# Substitutions in a minibinder against a bacterial M23 family metallopeptidase

The site on this bacterial M23 family metallopeptidase poses a mixed chemical problem: aromatic rings, exposed glycine-rich backbone and charged side chains all need partners from one 63-residue minibinder. All structures, gains, losses and neutral effects reported here are computational estimates, not measurements.

Target sequence: MKTIRFRFLLTFAALFLLSCSSTNPSADVVFSTVNIAPDCNNSTFNYSNEKGCDGKTYPNPVHSPYVIPFPPGTNFKTGLTNCSSSYHGVQYPDRYAFDFNVNEGTNFYASRGGVIAYVKEDQSSQGGGSGNWVVINHLDNTFGIYLHSPKNGIAVKEGDTIQKGDLLGITGRSGLAGYPHLHFIVTQNDYRWPYDAIPITFKNIIPADVIVKSYSSYKACNY

Starting binder: MKYEDMTAEEKAEYFAKAEVKKGIRSVLMDDGDSEEERRERIAERIASGRRIYDLYLEFFKEH

Each trial modifies the incumbent, the best design so far. Substituted residues belong to the binder, and their contact partners to the target.

## M1N+Y3T

Binder M1 has no steady contact, while Y3, in the same loop, rests against target Y92. Predicted binding deteriorates sharply, and the starting design remains the incumbent. The variant has no reliable placement, so the loss of aromatic packing is only a possible cause.

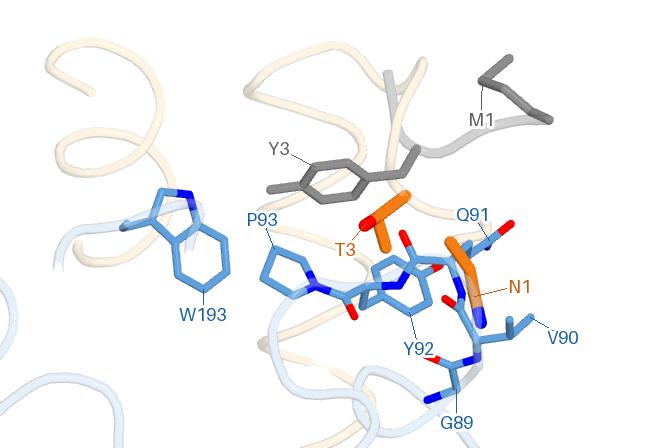
M1N+Y3T overlaid on the earlier pose near target Q91 and Y92, with old side chains gray, new ones orange and target residues blue. Only one of the repeated predictions is pictured each time, with dashes for its possible hydrogen bonds; the discussion ignores those that don't recur across predictions.

## S26A+M29Q

In helix 1, S26 touches target Y179, while M29 lies against K77 and Y215 and hydrogen-bonds to K77 through its backbone. Set against the incumbent, the variant has superior predicted binding and replaces it. A26 adds contact with N101. Q29 gives up Y215 but hydrogen-bonds to N101 and the T78 backbone. An amide seems to suit this polar strand edge, although alanine may also contribute.

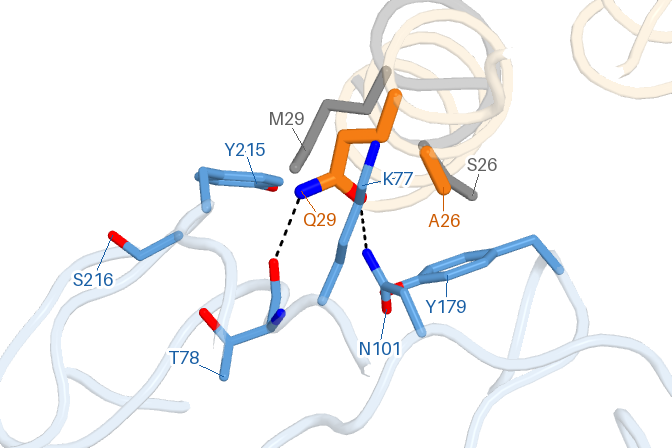
S26A+M29Q with target K77, T78, N101 and Y179.

## E19K+Q29M

E19, in helix 1, lies along target A177, G178 and Y179 and hydrogen-bonds to the G178 backbone, while Q29 bonds to T78 and N101. Introducing both substitutions brings a steep decline in predicted binding, and the incumbent stays. No dependable pose emerges. Removing two sets of polar contacts together may be too costly.

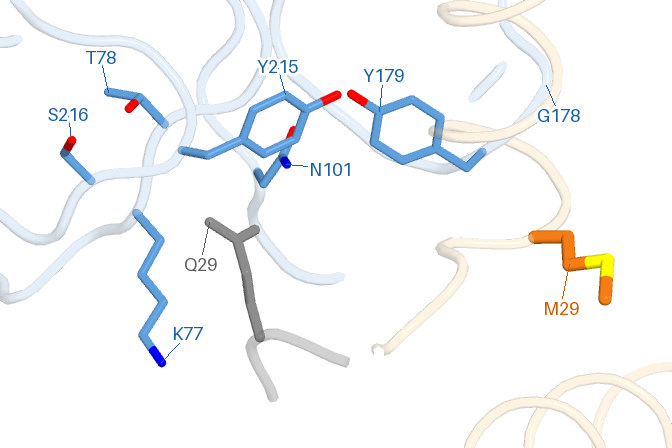
Q29M overlaid on the earlier pose near target K77, T78 and N101.

## K22Q+I52L

K22, in helix 1, contacts target L80 and Y179 and forms a salt bridge with D99. I52, in helix 2, covers G178. The modelled interface is plausibly more stable, and the variant becomes the incumbent. Q22 keeps the packing and trades the salt bridge for a hydrogen bond to Y179, while L52 still covers G178. Binder R51 and L55 gain contacts with target Q126, and binder Y56 with Y87, suggesting better seating of helix 2.

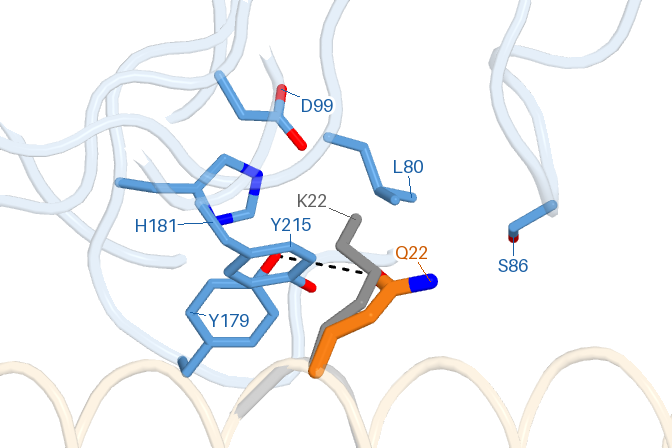
K22Q with target L80, D99 and Y179.

## R41K+Y56W

In helix 2, R41 grazes target N103, and Y56 sits against Y87 and L176. The binder's predicted hold is stronger, so both substitutions are carried forward. K41 makes no steady contact, W56 keeps tyrosine's partners, and binder H63 gains contact with target W193. The larger indole may cover this hydrophobic patch better, but its effect is not isolated.

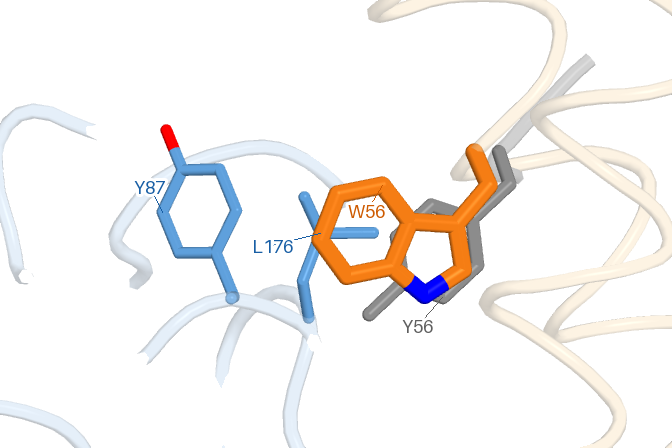
Y56W with target Y87 and L176.

## E19K+D30E

E19 hydrogen-bonds to the target G178 backbone, and loop residue D30 only brushes N103. Predicted binding holds steady, leaving the incumbent in place. K19 bonds to the A177 backbone instead, E30 remains marginal, and Q22 loses its bond to Y179. Lysine is tolerated here, so the earlier collapse probably depended on pairing it with Q29M or on that earlier background.

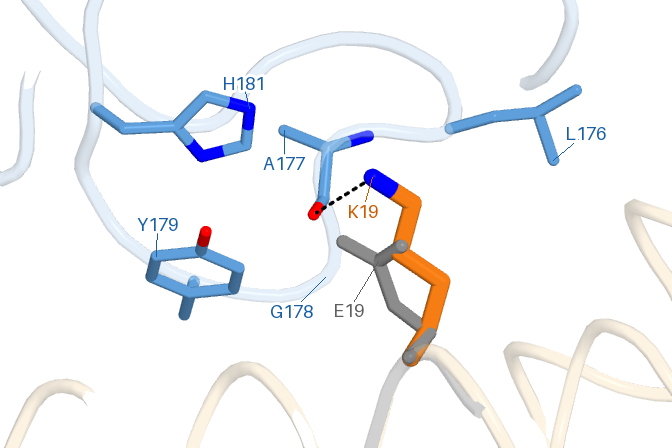
E19K with target A177, G178 and Y179.

## K11L+S48D

K11, in helix 1, has no steady partner, and S48, in helix 2, skims target G178. The variant's predicted binding is indistinguishable from that of the incumbent, which is retained. L11 remains out of contact, while D48 forms a salt bridge with R173. Binder R51 also approaches R173, and that repulsion may offset the gain.

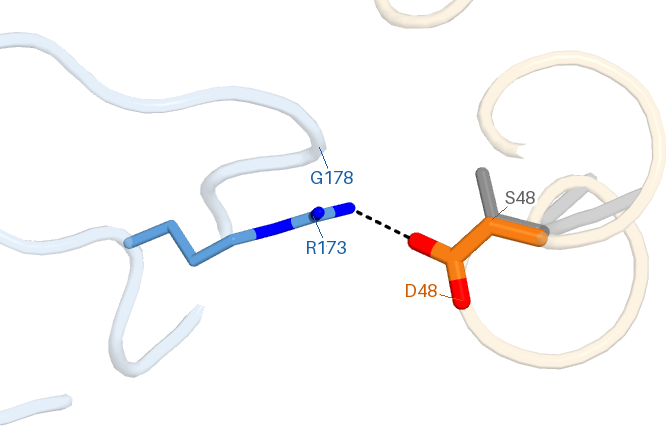
S48D with target R173 and G178.

## K2L+E4K

Neither K2 nor E4, in the binder's opening loop, steadily touches the target. Substituting them produces no shift in predicted binding, and the incumbent stays. The new side chains also lack partners, which probably explains the neutral result.

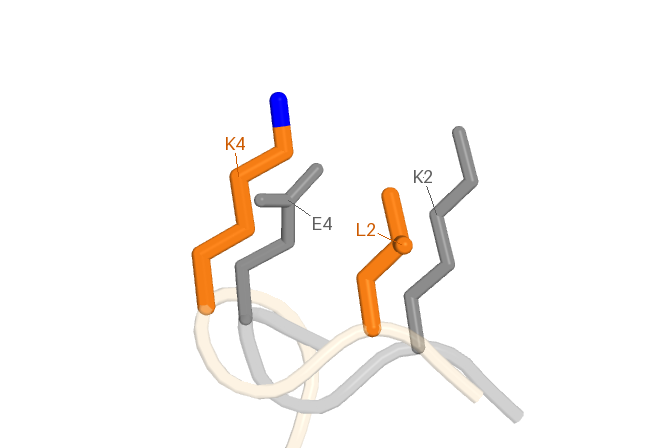
K2L+E4K, with no target residue close enough to draw.

## Q29M+K41R

Q29 hydrogen-bonds to target T78 and N101, while K41 has no steady contact. The modelled interface is plausibly less stable, and the variant is dropped. M29 lies against K77, Y215 and S216 but lacks glutamine's hydrogen bonds, and Q22 loses its bond to Y179. Because R41 makes no steady contact either, the missing amide is the likelier cause.

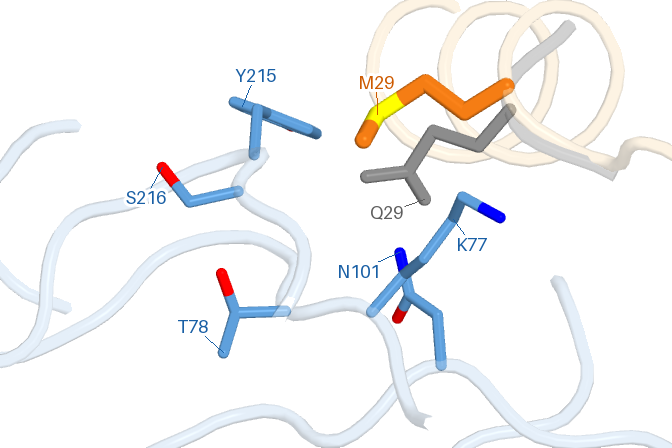
Q29M with target K77, T78, N101, Y215 and S216.

## R45A+F59Q

In helix 2, R45 leans on target Y179 near the like-charged R173, and F59 contacts L176 and W193. The predicted hold is weaker, so the incumbent stands. Both new residues make only glancing contacts, and binder H63 loses W193. New hydrogen bonds from K41 to N103 and from S48 to G178 apparently cannot compensate for the lost packing.

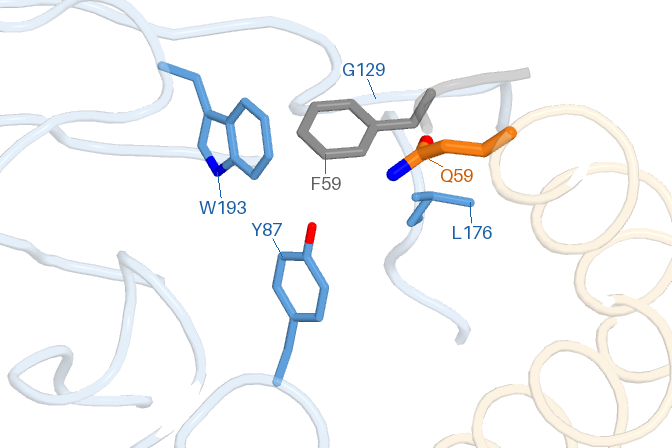
F59Q with target Y87, L176 and W193.

## Y3M+Y14K

Y3 rests against target Y92, and Y14, in helix 1, grazes S86. Predicted binding improves, making this variant the incumbent. M3 only brushes Q91 and Y92, K14 has no steady partner, and binder L55 gains contact with L176. These contacts do not readily explain the gain, but position 3 evidently need not be aromatic.

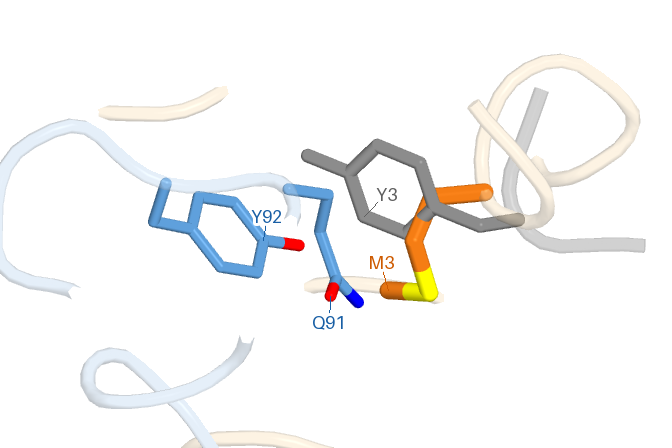
Y3M with target Q91 and Y92.

## R38K+R39E

R38 and R39, in helix 2, have no steady target partners. Compared with the incumbent, the variant is predicted to bind equally well and is not adopted. K38 and E39 also stay out of contact, which probably makes the charge reversal harmless.

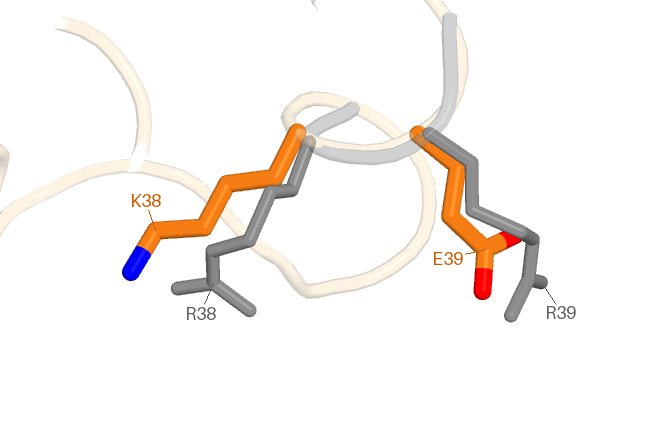
R38K+R39E, with no target residue near enough to show.

## Q29D+L52F

Q29 contacts target K77 and hydrogen-bonds to T78 and N101, while L52 covers G178. The substitutions bring a decline in predicted binding, and the incumbent is kept. D29 retains only its backbone bond to K77, probably because aspartate is shorter and lacks glutamine's side-chain donor. F52 spreads across L176, A177 and G178, but binder E19 loses contact with A177 and Y179, so crowding may contribute.

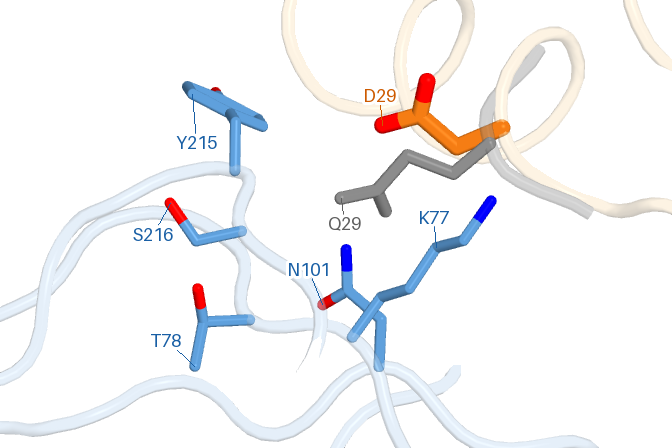
Q29D with target K77, T78 and N101.

## L55G+W56Y

L55 lies across target Q126, G127 and L176, and W56 contacts Y87 and L176. The modelled interface is plausibly less stable, and the incumbent remains. The pose shifts, G55 scarcely reaches L176, and Y56 hydrogen-bonds to the L176 backbone but loses Y87. Reduced hydrophobic coverage is a likely cause, and glycine may also loosen the helix.

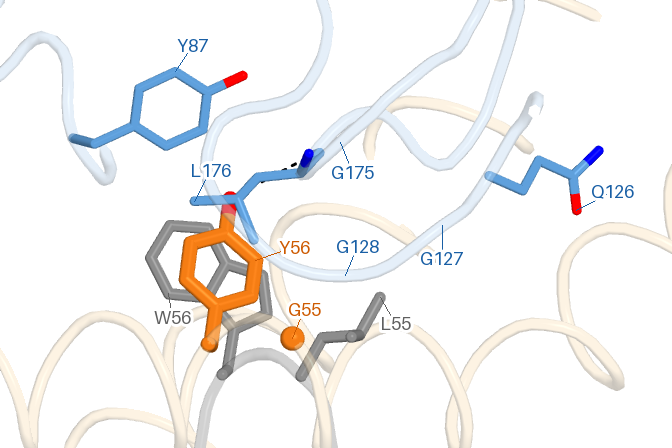
L55G+W56Y with target Y87, Q126, G127 and L176.

## Q22W+G23L

Q22 contacts target L80 and Y179 and hydrogen-bonds to the latter, which G23 only skims. The predicted hold is much weaker, and the variant is discarded. No reliable pose is obtained. Two enlarged side chains may leave helix 1 too little room beside Y179.

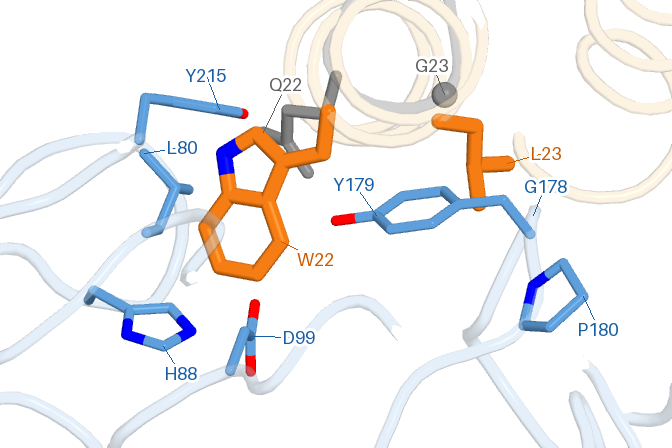
Q22W+G23L overlaid on the earlier pose near target L80, G178 and Y179.

## Q22Y+L55F

Q22 sits against target L80 and Y179, and L55 against Q126, G127 and L176. Predicted binding deteriorates sharply, and the incumbent is unchanged. The variant has no dependable placement. Both trials with an aromatic residue at position 22 end this way, suggesting limited space, although neither isolates that substitution.

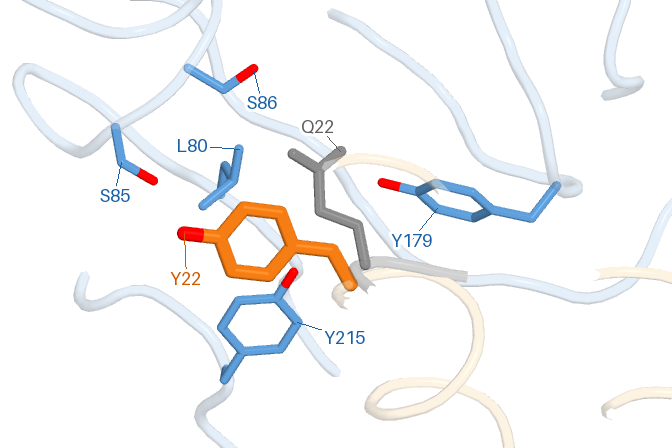
Q22Y overlaid on the earlier pose near target L80 and Y179.

## What the predictions favor at this site

The best design carries Y3M+Y14K+K22Q+S26A+M29Q+R41K+I52L+Y56W. Its interface is modelled with confidence, and its predicted binding far exceeds that of the starting design.

Final binder: MKMEDMTAEEKAEKFAKAEVKQGIRAVLQDDGDSEEERREKIAERIASGRRLYDLWLEFFKEH

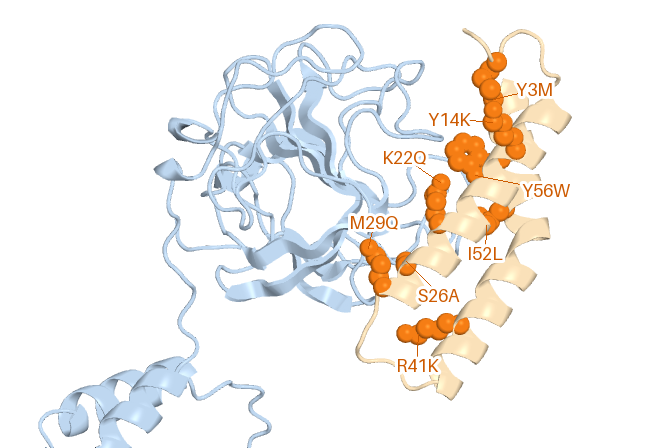
The final complex, with the target pale blue, the binder pale orange and substituted side chains as orange spheres.

On helix 1, the predictions favor compact or polar side chains: Q22 and A26 beside target Y179, and Q29 reaching T78 and N101. Binder E19 engages the target's G178 backbone, though lysine can be tolerated there. Binder F15 covers target Y87 and Y92, and binder D31 and E44 pair with target K77 and R173, but these three positions are untested.

On helix 2, the predictions favor hydrophobic coverage: leucines at 52 and 55 over the target's glycine-rich loops, and aromatic W56 and F59 against target Y87, L176 and W193.

With the caveat that every substitution is tested in a pair, the predictions argue against bulk at binder positions 22 and 23, methionine or aspartate at 29, and stripping the packing side chains from 45, 55 and 59. An extra salt bridge, or a charge change away from the interface, does not necessarily improve predicted binding.